# Fitting a helical minibinder to YybR

A phenylalanine, set directly after an arginine at the start of a helix, marks the binding site on YybR, a putative helix-turn-helix transcriptional regulator from Actinomycetota. Around it lie further arginines, two strands and a loop with adjacent prolines.

Target sequence: METTHPHTACDDASHRGDLYSAECPCRDILDLVASKWSALIIGRLEERAHRFGELRRAVPGITQKMLTQTLRGLEHDGLVDRTVLAHKRPPQVEYSLTDLGHTVTEPLAAMREWTERHLPDVRAARLRFDEPTPG

Starting 76-residue binder: SEAARAREAREEIDEFLDNVLSMSKAPPGRIERFRRNFLRASREAIENGDVERADDLLDADEILGEFSEEALARYE

Nothing here was measured: all structures and outcomes are computed predictions. Each mutant was built on the best design so far, called the incumbent. Numbered positions always belong to the binder.

## Mutant 1

The mutation was R to G at position 10, in helix 1, where the arginine rested against target P90. Predicted affinity moved upward, and this mutant became the incumbent. Glycine made no lasting contact, so the arginine's packing was evidently dispensable. Removing a positive charge near an arginine-rich surface may have helped.

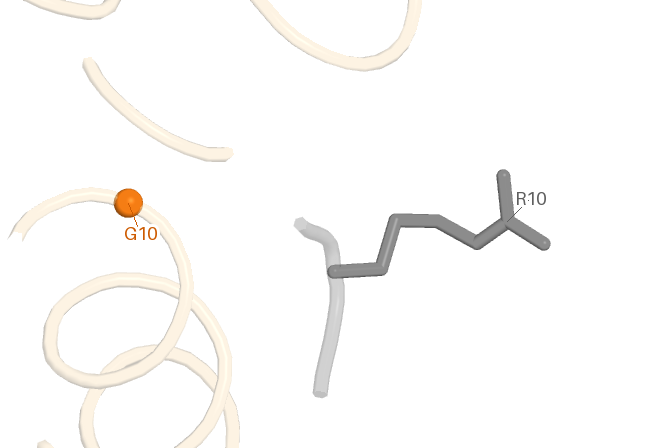
R to G at position 10, with the old binder laid onto the new pose and no target residue close enough to draw; close-ups show old side chains gray, new ones orange and target residues blue. Dashes in these pictures mark polar contacts in a single prediction; only those that persist from model to model count as bonds in the text.

## Mutant 2

Helix 3 received E to P at position 62 and E to R at position 66. Both glutamates formed salt bridges with target R82, and the first also touched F52 and hydrogen-bonded to Y95. The computed verdict was strongly detrimental, and no reliable pose emerged. Proline could have distorted the helix and arginine could have repelled R82, but the effects were inseparable.

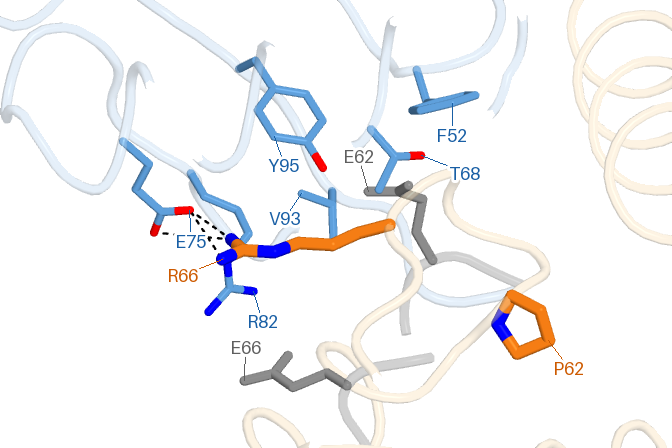
E to P at position 62 and E to R at position 66, with target F52, T68, E75, R82, V93 and Y95.

## Mutant 3

D to E at position 55 lengthened a helix 3 residue that paired with target R57 and made a backbone hydrogen bond to R51. Modelled binding fell far below the incumbent's. The complex could not be placed with confidence, which the old contacts did not explain, since the charge was conserved.

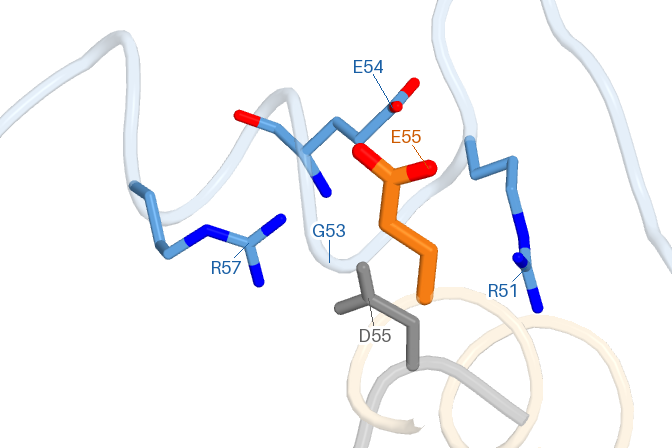
D to E at position 55, laid onto the earlier design's pose, with target R51, G53, E54 and R57.

## Mutant 4

This mutant combined D to W at position 18 with D to Y at position 56. The first aspartate only grazed target R89, P90 and P91; the second paired with R51 and lay against P90. Predicted affinity dropped sharply, and the pose became uncertain. Two acids had given way to bulky rings beside a basic loop, and either could have been responsible.

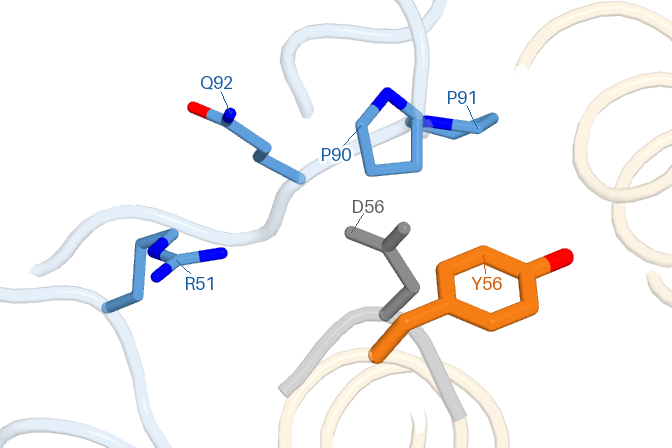
D to Y at position 56, with target R51, P90, P91 and Q92.

## Mutant 5

The mutations were D to L at position 61, which brushed target Q64, and E to Q at position 69, which formed a salt bridge with R72. The model judged the pair detrimental. Both new residues only skimmed those partners. Binder L58 gained packing on target F52, but binder E62 lost its bridge to R82. Weaker charge pairing was a plausible cause.

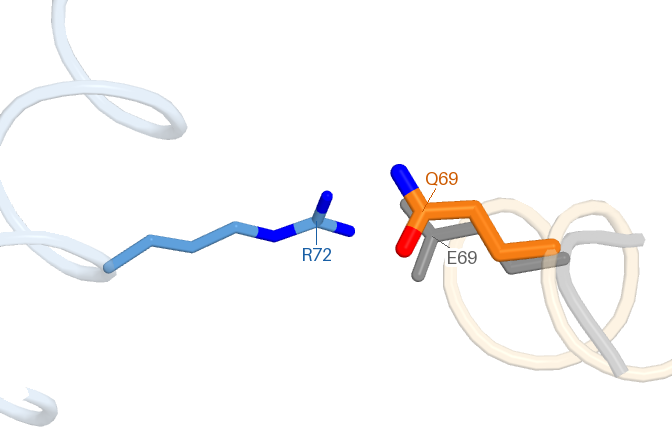
E to Q at position 69, with target R72.

## Mutant 6

D to Y at position 59 replaced a central helix 3 residue that paired with target R51, packed against Q92 and V93, and hydrogen-bonded to the V93 backbone. Computed binding moved steeply downward, leaving no dependable pose. A large neutral ring probably could not reproduce the compact carboxylate's network.

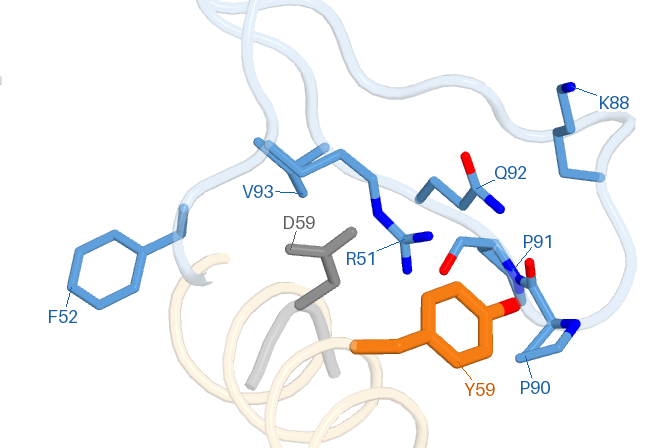
D to Y at position 59, laid onto the earlier design's pose, with target R51, F52, K88, P90, P91, Q92 and V93.

## Mutant 7

D to E at position 56, the partner of target R51 and P90, accompanied I to L at position 63, which packed against V93. Expected affinity fell greatly, and the model found no convincing arrangement. Both mutations preserved chemical character, suggesting that length or branching mattered at one site or both.

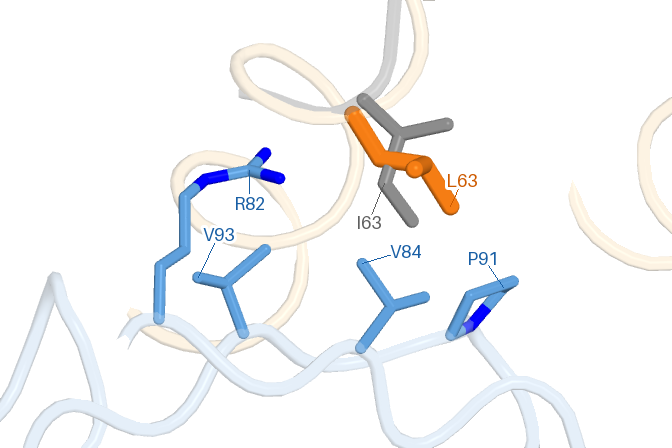
I to L at position 63, with target R82, V84, P91 and V93.

## Mutant 8

E to V at position 69 altered only the residue paired with target R72. The predicted effect was severely detrimental. Valine held no steady contact, and helix 1 rearranged its packing: binder L17 moved from target P90 to P91, D14 met P90, and V20 left P91. The salt bridge may have helped anchor the whole pose, although valine also suits helices less well than glutamate.

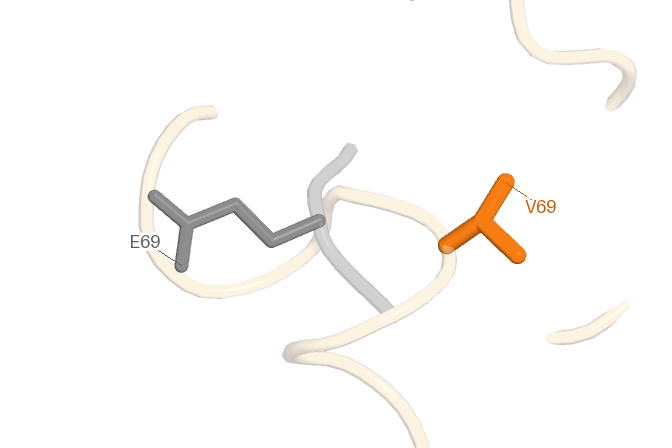
E to V at position 69, with the old binder laid onto the new pose and no target residue close enough to draw.

## Mutant 9

L to D at position 21 replaced a helix 1 leucine lying against target A86 and P91, while E to N at position 69 replaced the partner of R72. Modelled binding moved downward. The aspartate gained a salt bridge to target R89, but the asparagine hardly reached R72. The new bridge apparently could not offset the combined loss of packing and the old bridge.

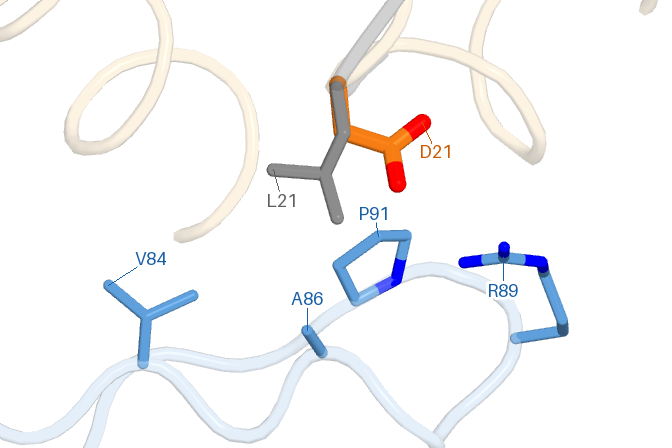
L to D at position 21, with target V84, A86, R89 and P91.

## Mutant 10

The mutations were V to A at position 20, which packed against target P91, and L to I at position 58, which lightly touched F52, G53 and Q64. Predicted affinity declined. Isoleucine settled against F52, but alanine lost contact and binder L17 left target P90. Thinner coverage of the prolines may have outweighed the gain.

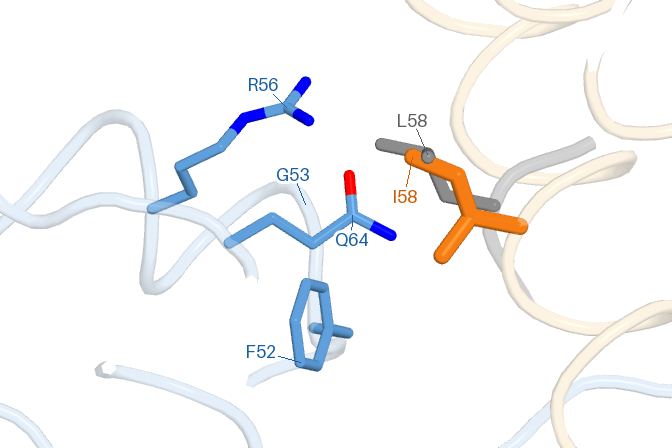
L to I at position 58, with target F52, G53, R56 and Q64.

## Mutant 11

Helix 2 received A to L at position 41 and E to R at position 44, neither of which steadily touched the target. The computed verdict was beneficial, and this mutant became the incumbent.

The new residues also stayed clear of the target. Elsewhere, binder F38, V51 and L58 gained packing on target Q64, R57 and F52, respectively, while binder D55 lost its hydrogen bond to R51 and E62 its bridge to R82. The benefit was presumably indirect, perhaps arising from how the helices sat together.

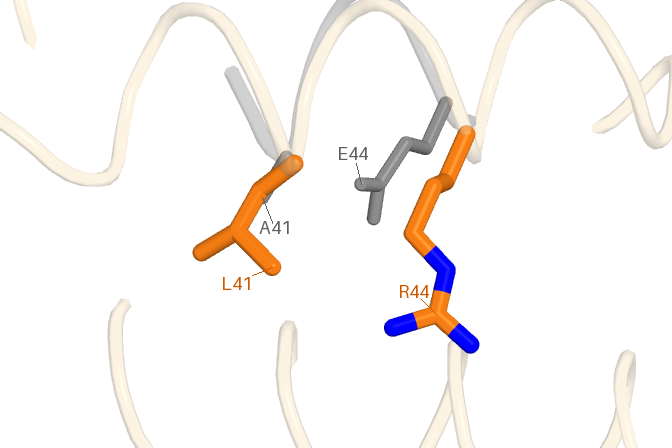
A to L at position 41 and E to R at position 44, with no target residue close enough to draw.

## Mutant 12

D to Y at position 56 was now made alone, replacing the aspartate that paired with target R51 and touched P90. Modelled binding sank far below the incumbent's. Tyrosine packed against R51, P90 and Q92 but offered no salt bridge, and binder D59 lost its Q92 packing and V93 backbone hydrogen bond. The ring seemed to disturb its neighbour as well as remove a useful charge.

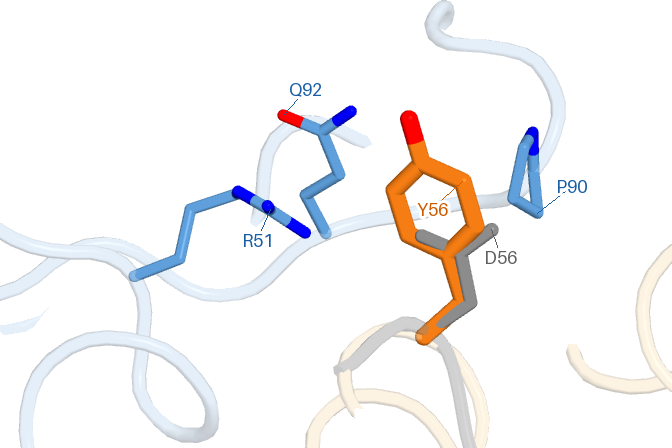
D to Y at position 56, with target R51, P90 and Q92.

## Mutant 13

I to L at position 63 was paired with E to N at position 69. The isoleucine sat against target V84, P91, Q92 and V93, and the glutamate bridged to R72. Predicted affinity moved downward. Leucine retained only V84 and P91, asparagine scarcely met R72, and binder D59 lost its packing on V93. Either a looser fit or the missing charge could have accounted for the decline.

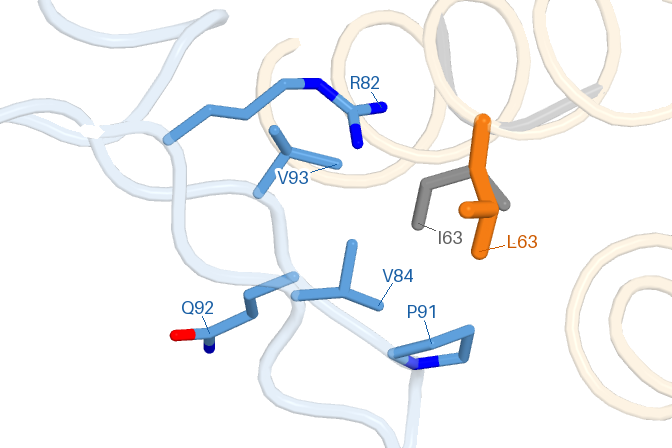
I to L at position 63, with target R82, V84, P91, Q92 and V93.

## Mutant 14

D to E at position 55 returned, alongside E to G at position 66. The aspartate touched target G53 and paired with R57; the glutamate packed against and paired with R82. The model judged the combination beneficial, making it the incumbent.

Binder E55 kept the G53 contact and R57 bridge, while glycine only grazed R72 and R82. Binder E62 gained a bridge to target R72 and E69 gained packing there, although binder V51 left R57. Removing a side chain may have let the remaining acids gather around R72. The contrast with mutant 3 could have come from the glycine or the altered helix 2.

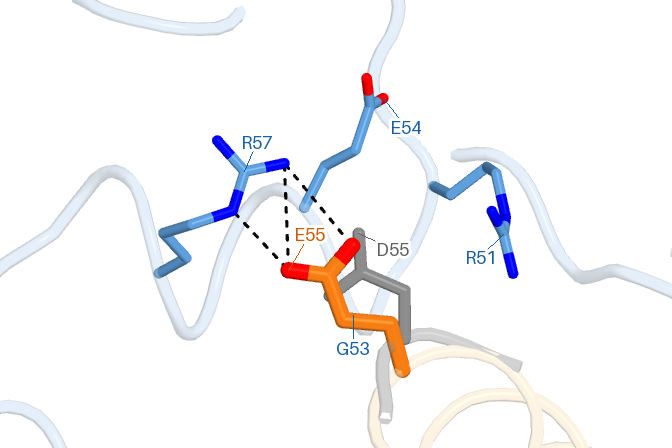
D to E at position 55, with target R51, G53, E54 and R57.

## Mutant 15

The mutations were L to E at position 58, which lay against target F52, G53, R56 and Q64, and D to E at position 61, which hydrogen-bonded to Q64. Computed binding weakened. Binder E58 bridged to R56 but kept its packing only on G53, and E61 lost the hydrogen bond. As in mutant 9, a new ion pair apparently failed to repay what was given up.

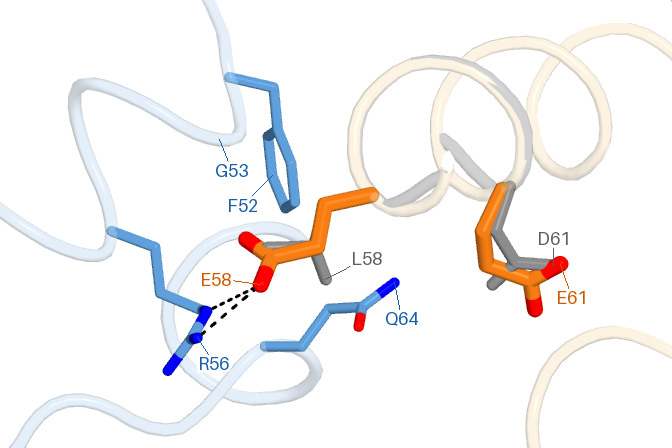
L to E at position 58 and D to E at position 61, with target F52, G53, R56 and Q64.

## Mutant 16

D to E at position 59 lengthened the acid that paired with target R51, packed against R51, Q92 and V93, and hydrogen-bonded to the G53 and V93 backbones. Expected affinity decreased. Glutamate kept these contacts except the V93 packing, but binder D56 lost its bridge to R51 and L58 left G53. The extra methylene probably displaced a closely fitted network.

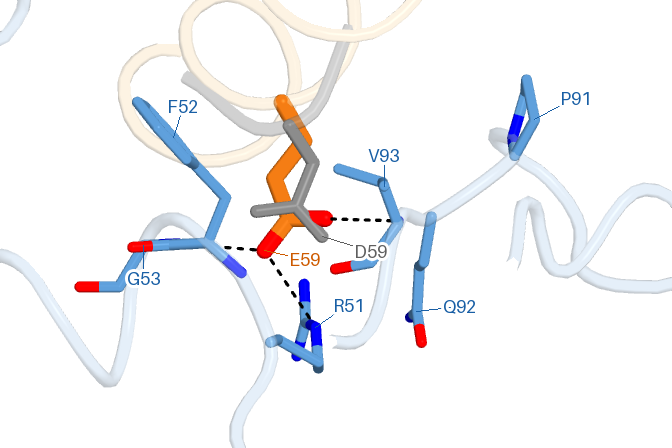
D to E at position 59, with target R51, F52, G53, P91, Q92 and V93.

## What the predictions favored

Mutant 14 was the best design overall, with a confidently modelled interface and far better predicted binding than the start. It carried R to G at position 10, A to L at position 41, E to R at position 44, D to E at position 55 and E to G at position 66.

Final sequence: SEAARAREAGEEIDEFLDNVLSMSKAPPGRIERFRRNFLRLSRRAIENGDVERAEDLLDADEILGGFSEEALARYE

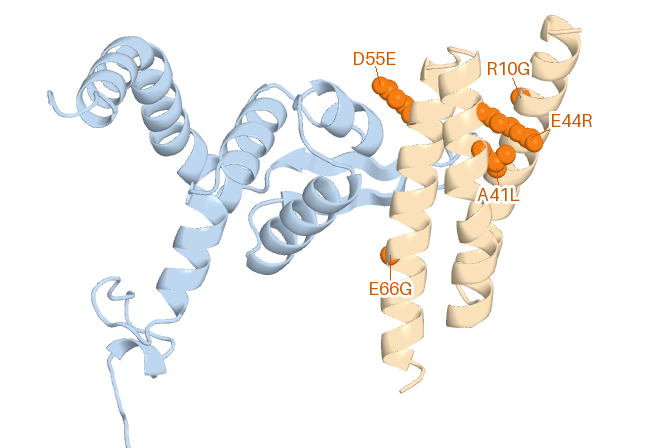
The final complex, with the target pale blue, the binder pale orange and side chains that differ from the start as orange spheres.

The predictions favored an acidic helix 3 matched to the target's arginines. Single mutations gave the clearest support for aspartate at positions 56 and 59, beside target R51, and glutamate at position 69, facing R72. Binder E62 also engaged target R72, T68 and Y95, while D61 hydrogen-bonded to Q64. Position 55 met R57 with either acid, glutamate succeeding only in the later context.

Nonpolar side chains completed the interface, though the evidence for them came from paired mutations or contacts alone. Binder L58 covered target F52, I63 fitted against V84 and V93, and F38 met Q64. Binder L17, V20 and L21 covered the P90–P91 loop.

The predictions disfavored aromatic rings at positions 56 and 59, a longer acid at 59, and neutral residues at 69. Mutants that exchanged a packing leucine for a salt bridge also fared worse, as did the one with proline at 62 and arginine at 66. Positions 10 and 66 needed no side chain in the best design.